Side-chain swaps in a nanobody against an actinomycete DUF5753 protein

The starting design is a nanobody (VHH) that sits against the strands of a DUF5753 domain-containing protein from Actinomycetes, meeting them mainly through CDR1 and CDR3. All structures and binding effects described here are model predictions, not experimental findings.

Target sequence, possibly one domain of the protein: MGFNVTCTPGRDAAAGMVHITEELPALVVYLDPVNVAIQIPPQPGGAASLARFCRELARESLKLAEYLLGHDDGRHALGGQPDEQPAGSPDRQQQ

Starting nanobody: DVQLQASGGGSVQAGGSLRLSCVASQNVSSFVGTGWYRQVPGSQRERVALIANSRIEYAGSVEGRFTISRDNAKNSIYLQMNNLKPEDSAVYYCRAVFLRDYWGQGTQVTVSS

Modelled complex:
């Protein structure tokens, strides 16, 4: 079970990697004013799980950034358009 | 940026007490970690006390004698130091962890035997 969060980051939103201690690294995601610290899960293999997640987050964040900066003039779909998009709409935009 | 202003240092005799204060320029509840560190000239800065993840850790040499606390209403972090010993003499620095590390300017504590 979970819940959904929708956030429109404020103008001072930023991110950074820090070490709370030498053994406690974190990715801080400041959404202005909400702040999130993403830390190593405590279970065995937690560091590897966090690393996998961080790589995925970096990839998908970059896709969004590239979309926003370079593709607003009629292309919504980069090659990786989410499959959740209704089939009737995803790619008609360009054309 | 975060600015930290440390105060409360001074000279005391062994067995005495001091309370250090650190005032932050923004809400301390947003920090992912806060702590006090100390440094003797010629040595590396060592962690004395840390609040992180709703938990508090102390260096073994100060446990039972020092208490770290946070007052969100005053944007302040404190270190209550009791039963002070000459080996506690150092410059004490407060630290806040947010998007990066931030450090106070330090406050001198001198404990005479």
């Amino acid at each position: 079970m979970g819940f959904n969060v929708t956030c429109t980051p404020g103008r001072d939103a930023a991110a950074g990697m820090v070490h709370i201690t030498e053994e406690l690294p974190a990715l801080v995601v400041y959404l202005d004013p909400v702040n999130v610290a993403i830390q190593i899960p405590p279970q065995p293999g937690g560091a590897a799980s966090l690393a996998r997640f961080c790589r995925e987050l970096a990839r998908e964040s970059l896709k969004l950034a590239e979309y926003l900066l370079g593709h607003d003039d009629g292309r919504h779909a980069l090659g990786g358009q989410p499959d959740e998009q209704p089939a009737g709409s995803p790619d008609r935009q360009q054309q | 940026d975060v600015q930290l202003q440390a105060s409360g240092g001074g000279s005391v005799q062994a067995g005495g007490s001091l309370r250090l204060s650190c005032v932050a320029s923004q809400n301390v509840s947003s920090f992912v970690g806060t702590g006090w560190y100390r440094q003797v000239p010629g040595s590396q800065r060592e962690r004395v006390a840390l609040i992180a993840n709703s938990r508090i850790e102390y260096a073994g040499s100060v446990e039972g004698r020092f208490t770290i606390s946070r007052d969100n209403a005053k944007n302040s972090i404190y270190l209550q130091m009791n039963n002070l010993k000459p080996e506690d003499s150092a410059v004490y620095y407060c630290r806040a962890v947010f998007l990066r590390d931030y450090w106070g300017q330090g406050t001198q504590v001198t404990v005479s035997s």

Residues are numbered sequentially along each chain, with no antibody numbering scheme. In CDR1, V32 rests on a hydrophobic patch formed by the target's I20, V28 and A37, and the backbone of S30 hydrogen-bonds to target N35. In CDR3, V97 lies against target V18 and I20, F98 against target Y30 and N35, and L99 against target A14, A15, V28 and Y30. R95, in the same loop, hydrogen-bonds to the backbone of target H19 and I20. N53 in CDR2 hydrogen-bonds to target Q39, and framework R47 leans on target T21.

Each step makes one or more swaps in the template, the best design up to that point, and is judged against it.

The first step, L50S in CDR2, ranks lower than the template. Leucine grazes target I20 and T21, whereas serine reaches only T21. The binder's R47 gains a salt bridge to target E23, but this apparently does not make up for removing a nonpolar side chain beside the hydrophobic patch.

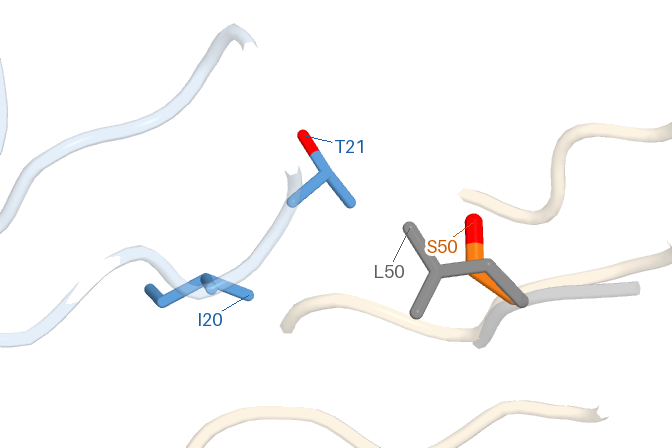
L50S beside target I20 and T21, with the old side chain in gray, the new one in orange and target residues in blue. Here and below, any dashes link polar atoms that lie close in one sampled model; some don't hold up in repeat predictions, and the text doesn't count them.

Pairing V32F in CDR1 with A52D in CDR2 is expected to hurt badly. The model cannot place this variant reliably, so its contacts are unknown. A ring replaces the valine on the hydrophobic patch, and a charge replaces an alanine that skims target I20. Either could be responsible.

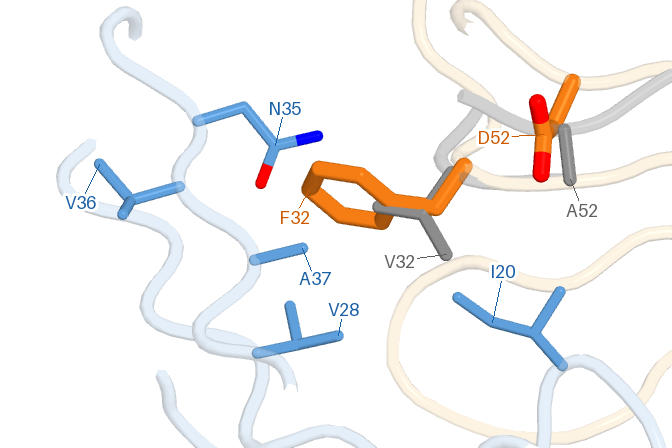
V32F and A52D with target I20, V28, N35 and A37.

With S30K and F98Y, the design ranks lower. The lysine keeps the backbone bond to target N35 and adds contact with target Y30, while the binder's L50 settles against target I20. The new tyrosine stays on target Y30 but lacks phenylalanine's contact with N35. That loss may matter, although the swaps cannot be separated.

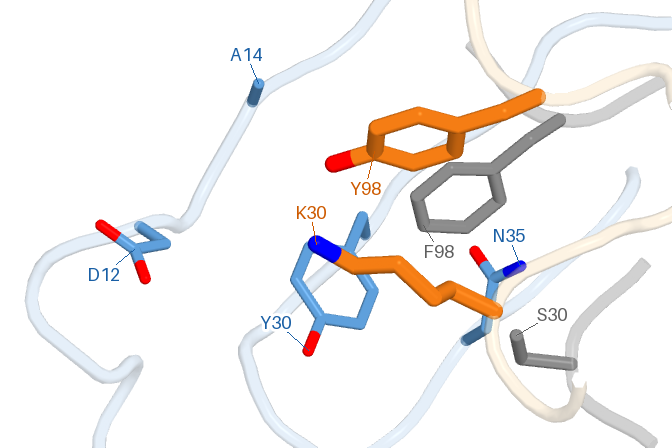
S30K and F98Y near target Y30 and N35.

The next step combines V32I and A52L, and it is expected to hurt. Isoleucine covers the same target residues as valine, and leucine only brushes target I20 and L24. The binder's N53 meanwhile loses its hydrogen bond to target Q39, so the added bulk may displace CDR2 without burying much more surface.

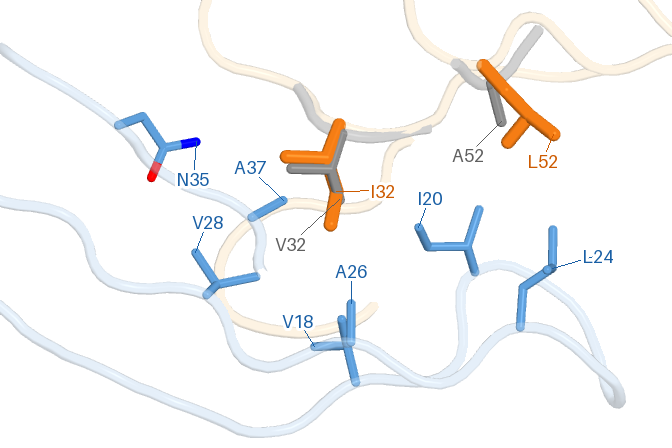
V32I and A52L with target I20, L24, V28 and A37.

V32P together with R100Y in CDR3 ranks below the template. Proline holds target I20 and A37 but lets go of V28, and the tyrosine gives up arginine's glancing contact with target V18. The binder's L50 and F98 pick up target I20 and V28, respectively, seemingly too little to compensate.

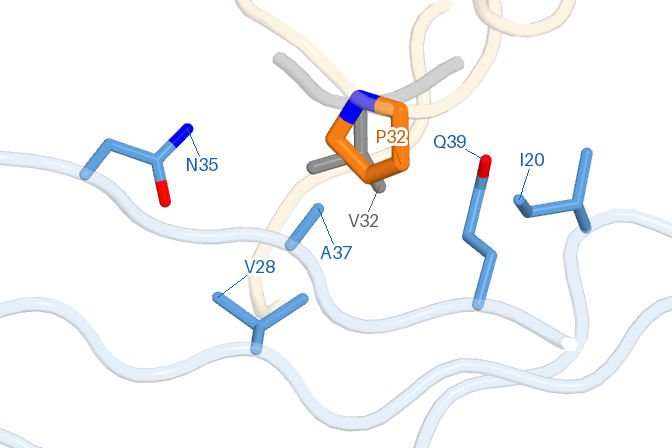
V32P with target I20, V28 and A37.

A lower rank follows from S30E and N53Y. Glutamate preserves the bond to target N35, as a main-chain interaction allows, and the binder's L50 gains contact with target I20. Tyrosine, however, only grazes target Q39, where asparagine makes a hydrogen bond. Losing that amide pairing is a plausible cost, though the new charge may also contribute.

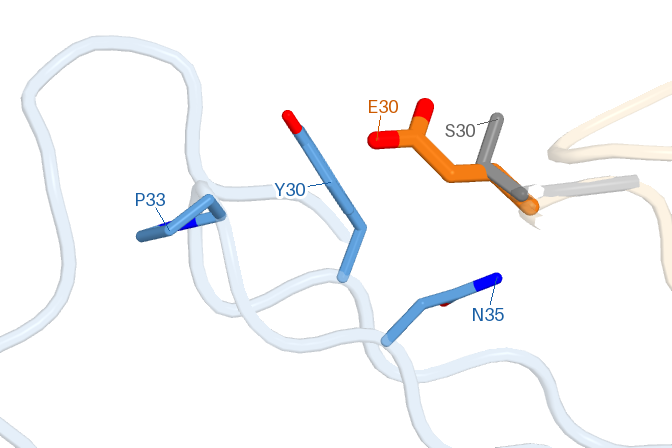
S30E near target Y30, P33 and N35.

The CDR1 swaps V32Y and G33A are expected to hurt severely. No dependable binding geometry emerges. Tyrosine brings a ring and a hydroxyl to the valine's nonpolar site, while alanine adds a methyl group, and restricts the backbone, where glycine just reaches target I20. Their separate effects are unknown.

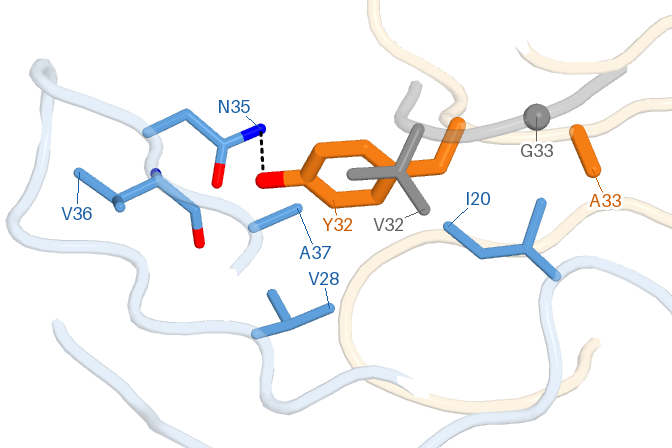
V32Y and G33A with target I20, V28 and A37.

Making N53Q and R95P together ranks far lower. Again the model finds no convincing arrangement. Glutamine lengthens the side chain that bonds to target Q39, and proline removes the arginine that bonds to the backbone of target H19 and I20, while also constraining the base of CDR3. Both polar attachments may be disturbed.

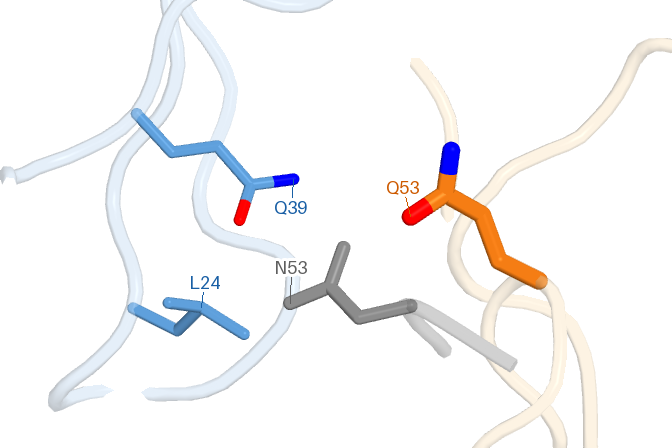
N53Q near target L24 and Q39, with the variant laid onto the earlier design's pose.

S30N, on its own, is expected to help. Asparagine keeps serine's backbone bond to target N35, and the binder's F98 gains contact with target V28. The new side chain shows no added interaction itself, so the benefit may come from a small adjustment in how the loops sit. N30 is carried into the template.

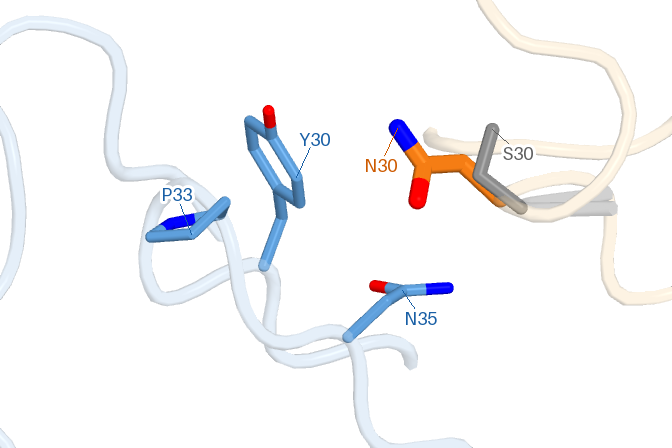
S30N near target Y30, P33 and N35.

The CDR3 pair L99G and R100Y ranks far below this new template. Its position on the target is unresolved. Glycine removes the side chain lying against target A14, A15 and V28 and loosens the loop, a likely cost, but the tyrosine replacing arginine near target V18 could share the blame.

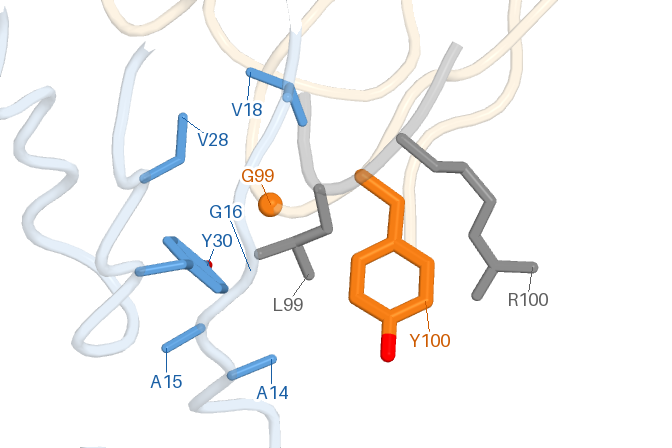
L99G and R100Y with target A14, A15, V18 and V28.

The single swap R95N is expected to hurt. The hydrogen bonding to the backbone of target H19 and I20 disappears, and asparagine makes no lasting contact in its place. Although it can donate hydrogen bonds, it is probably too short to reach the strand.

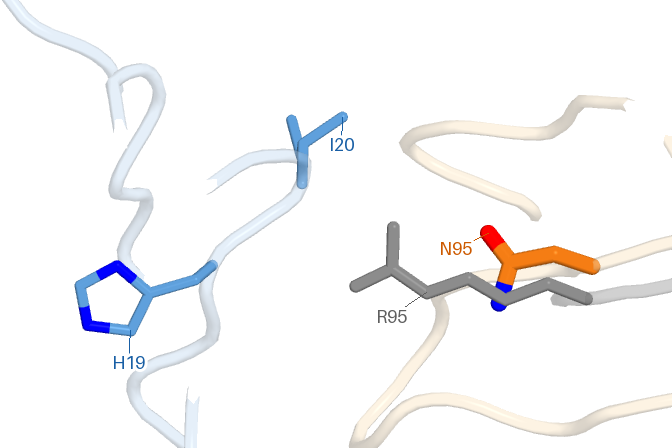
R95N opposite target H19 and I20.

V32W leaves the rank essentially unchanged. Tryptophan covers target I20, V28 and A37, extends to V36 and N35, and hydrogen-bonds to N35. The binder's Y37 gains a hydrogen bond to target E22, and its R47 forms salt bridges to target E22 and E23, while its F98 loses target V28. A large ring can therefore fit here, so size alone seems not to explain the earlier aromatic variants. The extra contacts bring no predicted gain, and the template keeps valine.

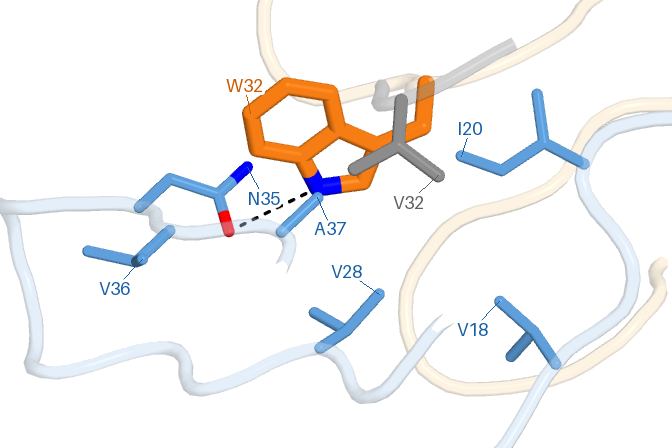
V32W with target I20, V28, N35, V36 and A37.

The step that joins V97I and L99T ranks higher. In the template, V97 now lies only against target V18, and the longer isoleucine reaches I20 as well. Threonine retains leucine's contacts with target A14, A15 and V28, although the binder's F98 loses V28. Fuller coverage of the hydrophobic strand is a reasonable explanation, but neither swap is tested alone. Both enter the template.

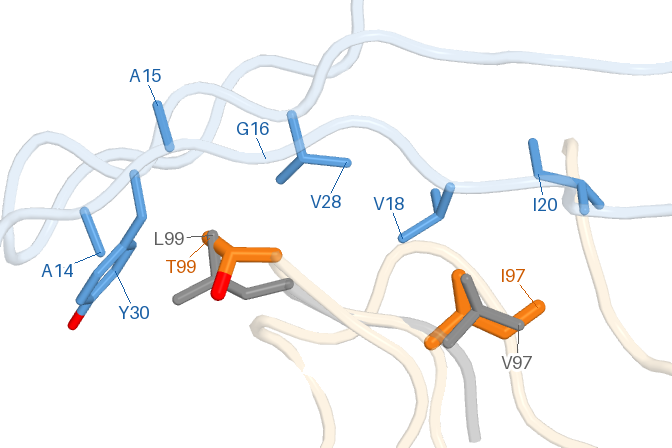
V97I and L99T with target A14, A15, V18, I20 and V28.

For R95F, the result is a lower rank. Phenylalanine cannot donate hydrogen bonds to the backbone of target H19 and I20, and it finds no stable contact instead. The binder's N30 gains packing against target N35, while its T99 loses target V28. Bulk appears to be no substitute for arginine's polar tip.

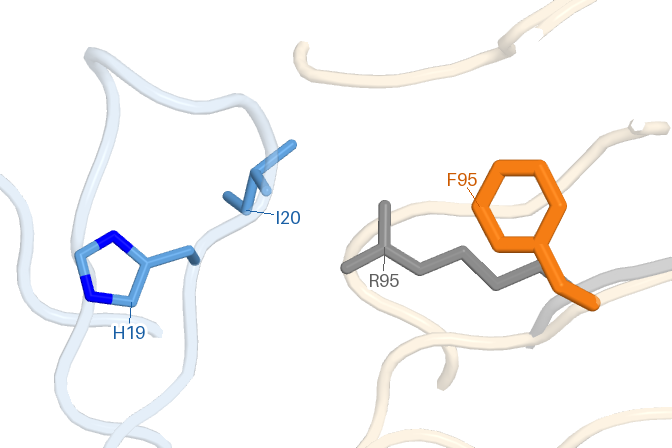
R95F opposite target H19 and I20.

R95M is expected to hurt greatly. Methionine is long and flexible like arginine, but it lacks the guanidinium group and makes no persistent contact with the target. This suggests that the position needs hydrogen-bond donors as well as reach. The contacts do not explain why the drop is so much larger than for asparagine or phenylalanine.

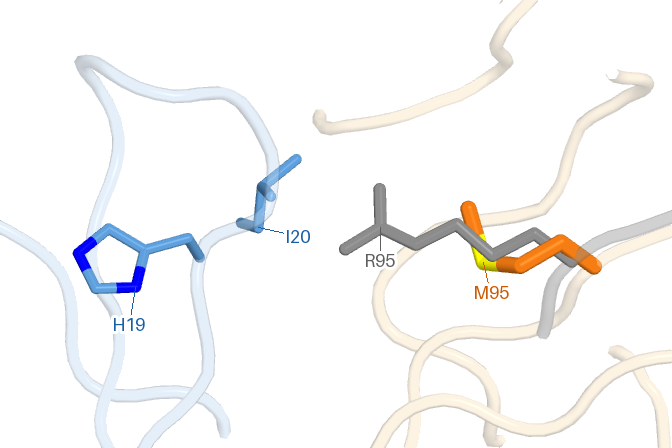
R95M opposite target H19 and I20.

Combining N30L with D101N in CDR3 is expected to make little difference. Leucine keeps the backbone bond to target N35 and adds contact with target Y30, and the binder's F98 regains target N35. At binder position 101, the amide skims target V18 just as the acid does. The swaps may be neutral or may offset each other, and neither is kept.

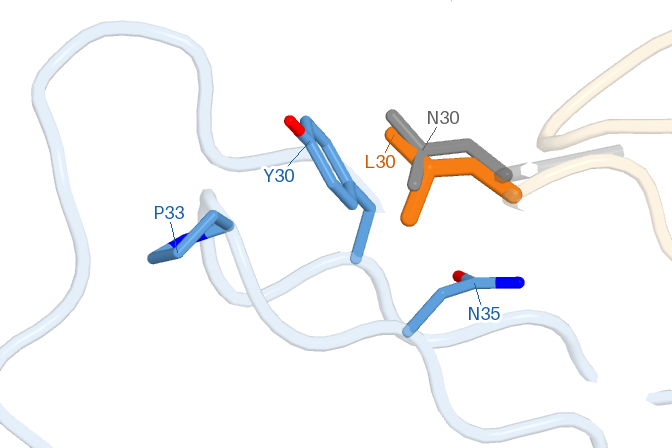
N30L near target Y30, P33 and N35.

With T99P, the design ranks much lower. Proline remains against target A14 and A15 and gains a main-chain hydrogen bond with target G16, but it loses V28. Leucine and threonine both reach that valine, so its loss, or the stiffening of CDR3, may outweigh the new bond.

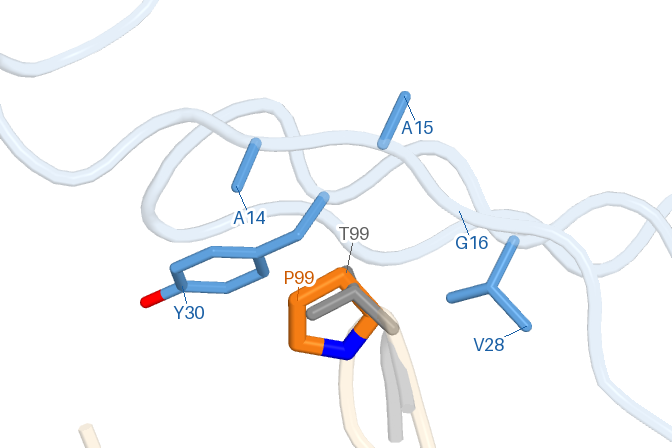
T99P with target A14, A15, G16 and V28.

The swap I97T is expected to hurt. Threonine keeps target V18 but loses I20, and it places a hydroxyl beside nonpolar side chains. This supports the inference that binder position 97 does best with a hydrophobic residue long enough to span both.

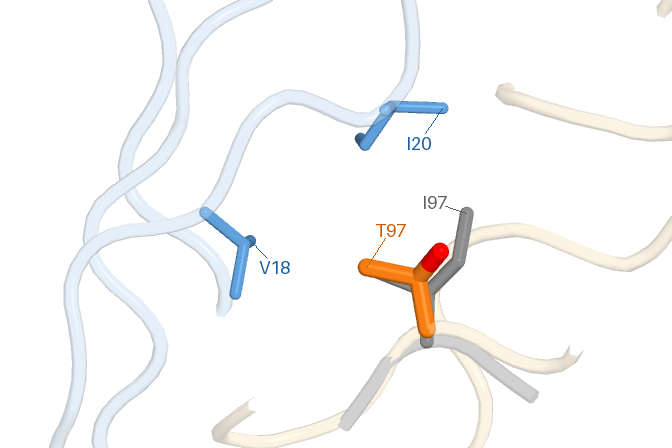
I97T with target V18 and I20.

The best design overall carries S30N, V97I and L99T. It ranks far higher than the start, though its predicted interface is only moderately confident.

Final nanobody: DVQLQASGGGSVQAGGSLRLSCVASQNVSNFVGTGWYRQVPGSQRERVALIANSRIEYAGSVEGRFTISRDNAKNSIYLQMNNLKPEDSAVYYCRAIFTRDYWGQGTQVTVSS

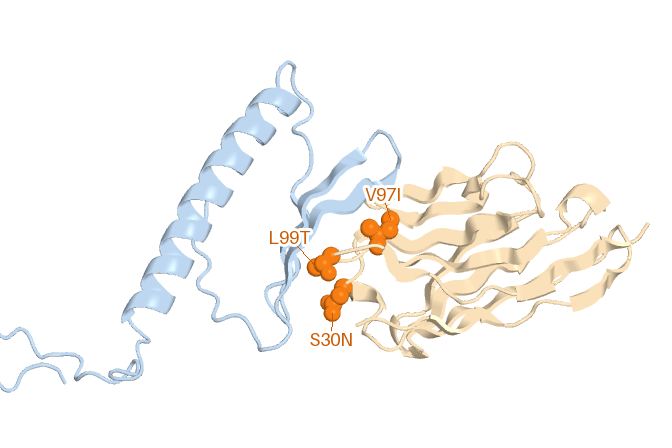
The whole final complex, with the target in pale blue, the binder in pale orange and side chains that differ from the start as orange spheres.

The predictions favor a binder that covers the target's hydrophobic strands and hydrogen-bonds around them. Binder position 95 wants arginine, whose reach and donors suit the backbone of target H19 and I20. Position 97 favors isoleucine across target V18 and I20, and position 99 a side chain, such as threonine, that reaches target A14, A15 and V28. Valine suffices at position 32 on target I20, V28 and A37, with tryptophan ranking about equally. Binder position 30 bonds to target N35 through its backbone and does better with asparagine than serine. L50 is worth keeping, as are N53 opposite target Q39 and F98 against target Y30, though the last two are changed only in pairs.

The predictions argue against replacing R95, putting small polar residues at binder positions 50 or 97, and placing proline at 99. Glycine at 99 and phenylalanine or tyrosine at 32 call for caution, since each appears only in a pair that ranks far lower. Added salt bridges and wider contact do not by themselves improve predicted binding.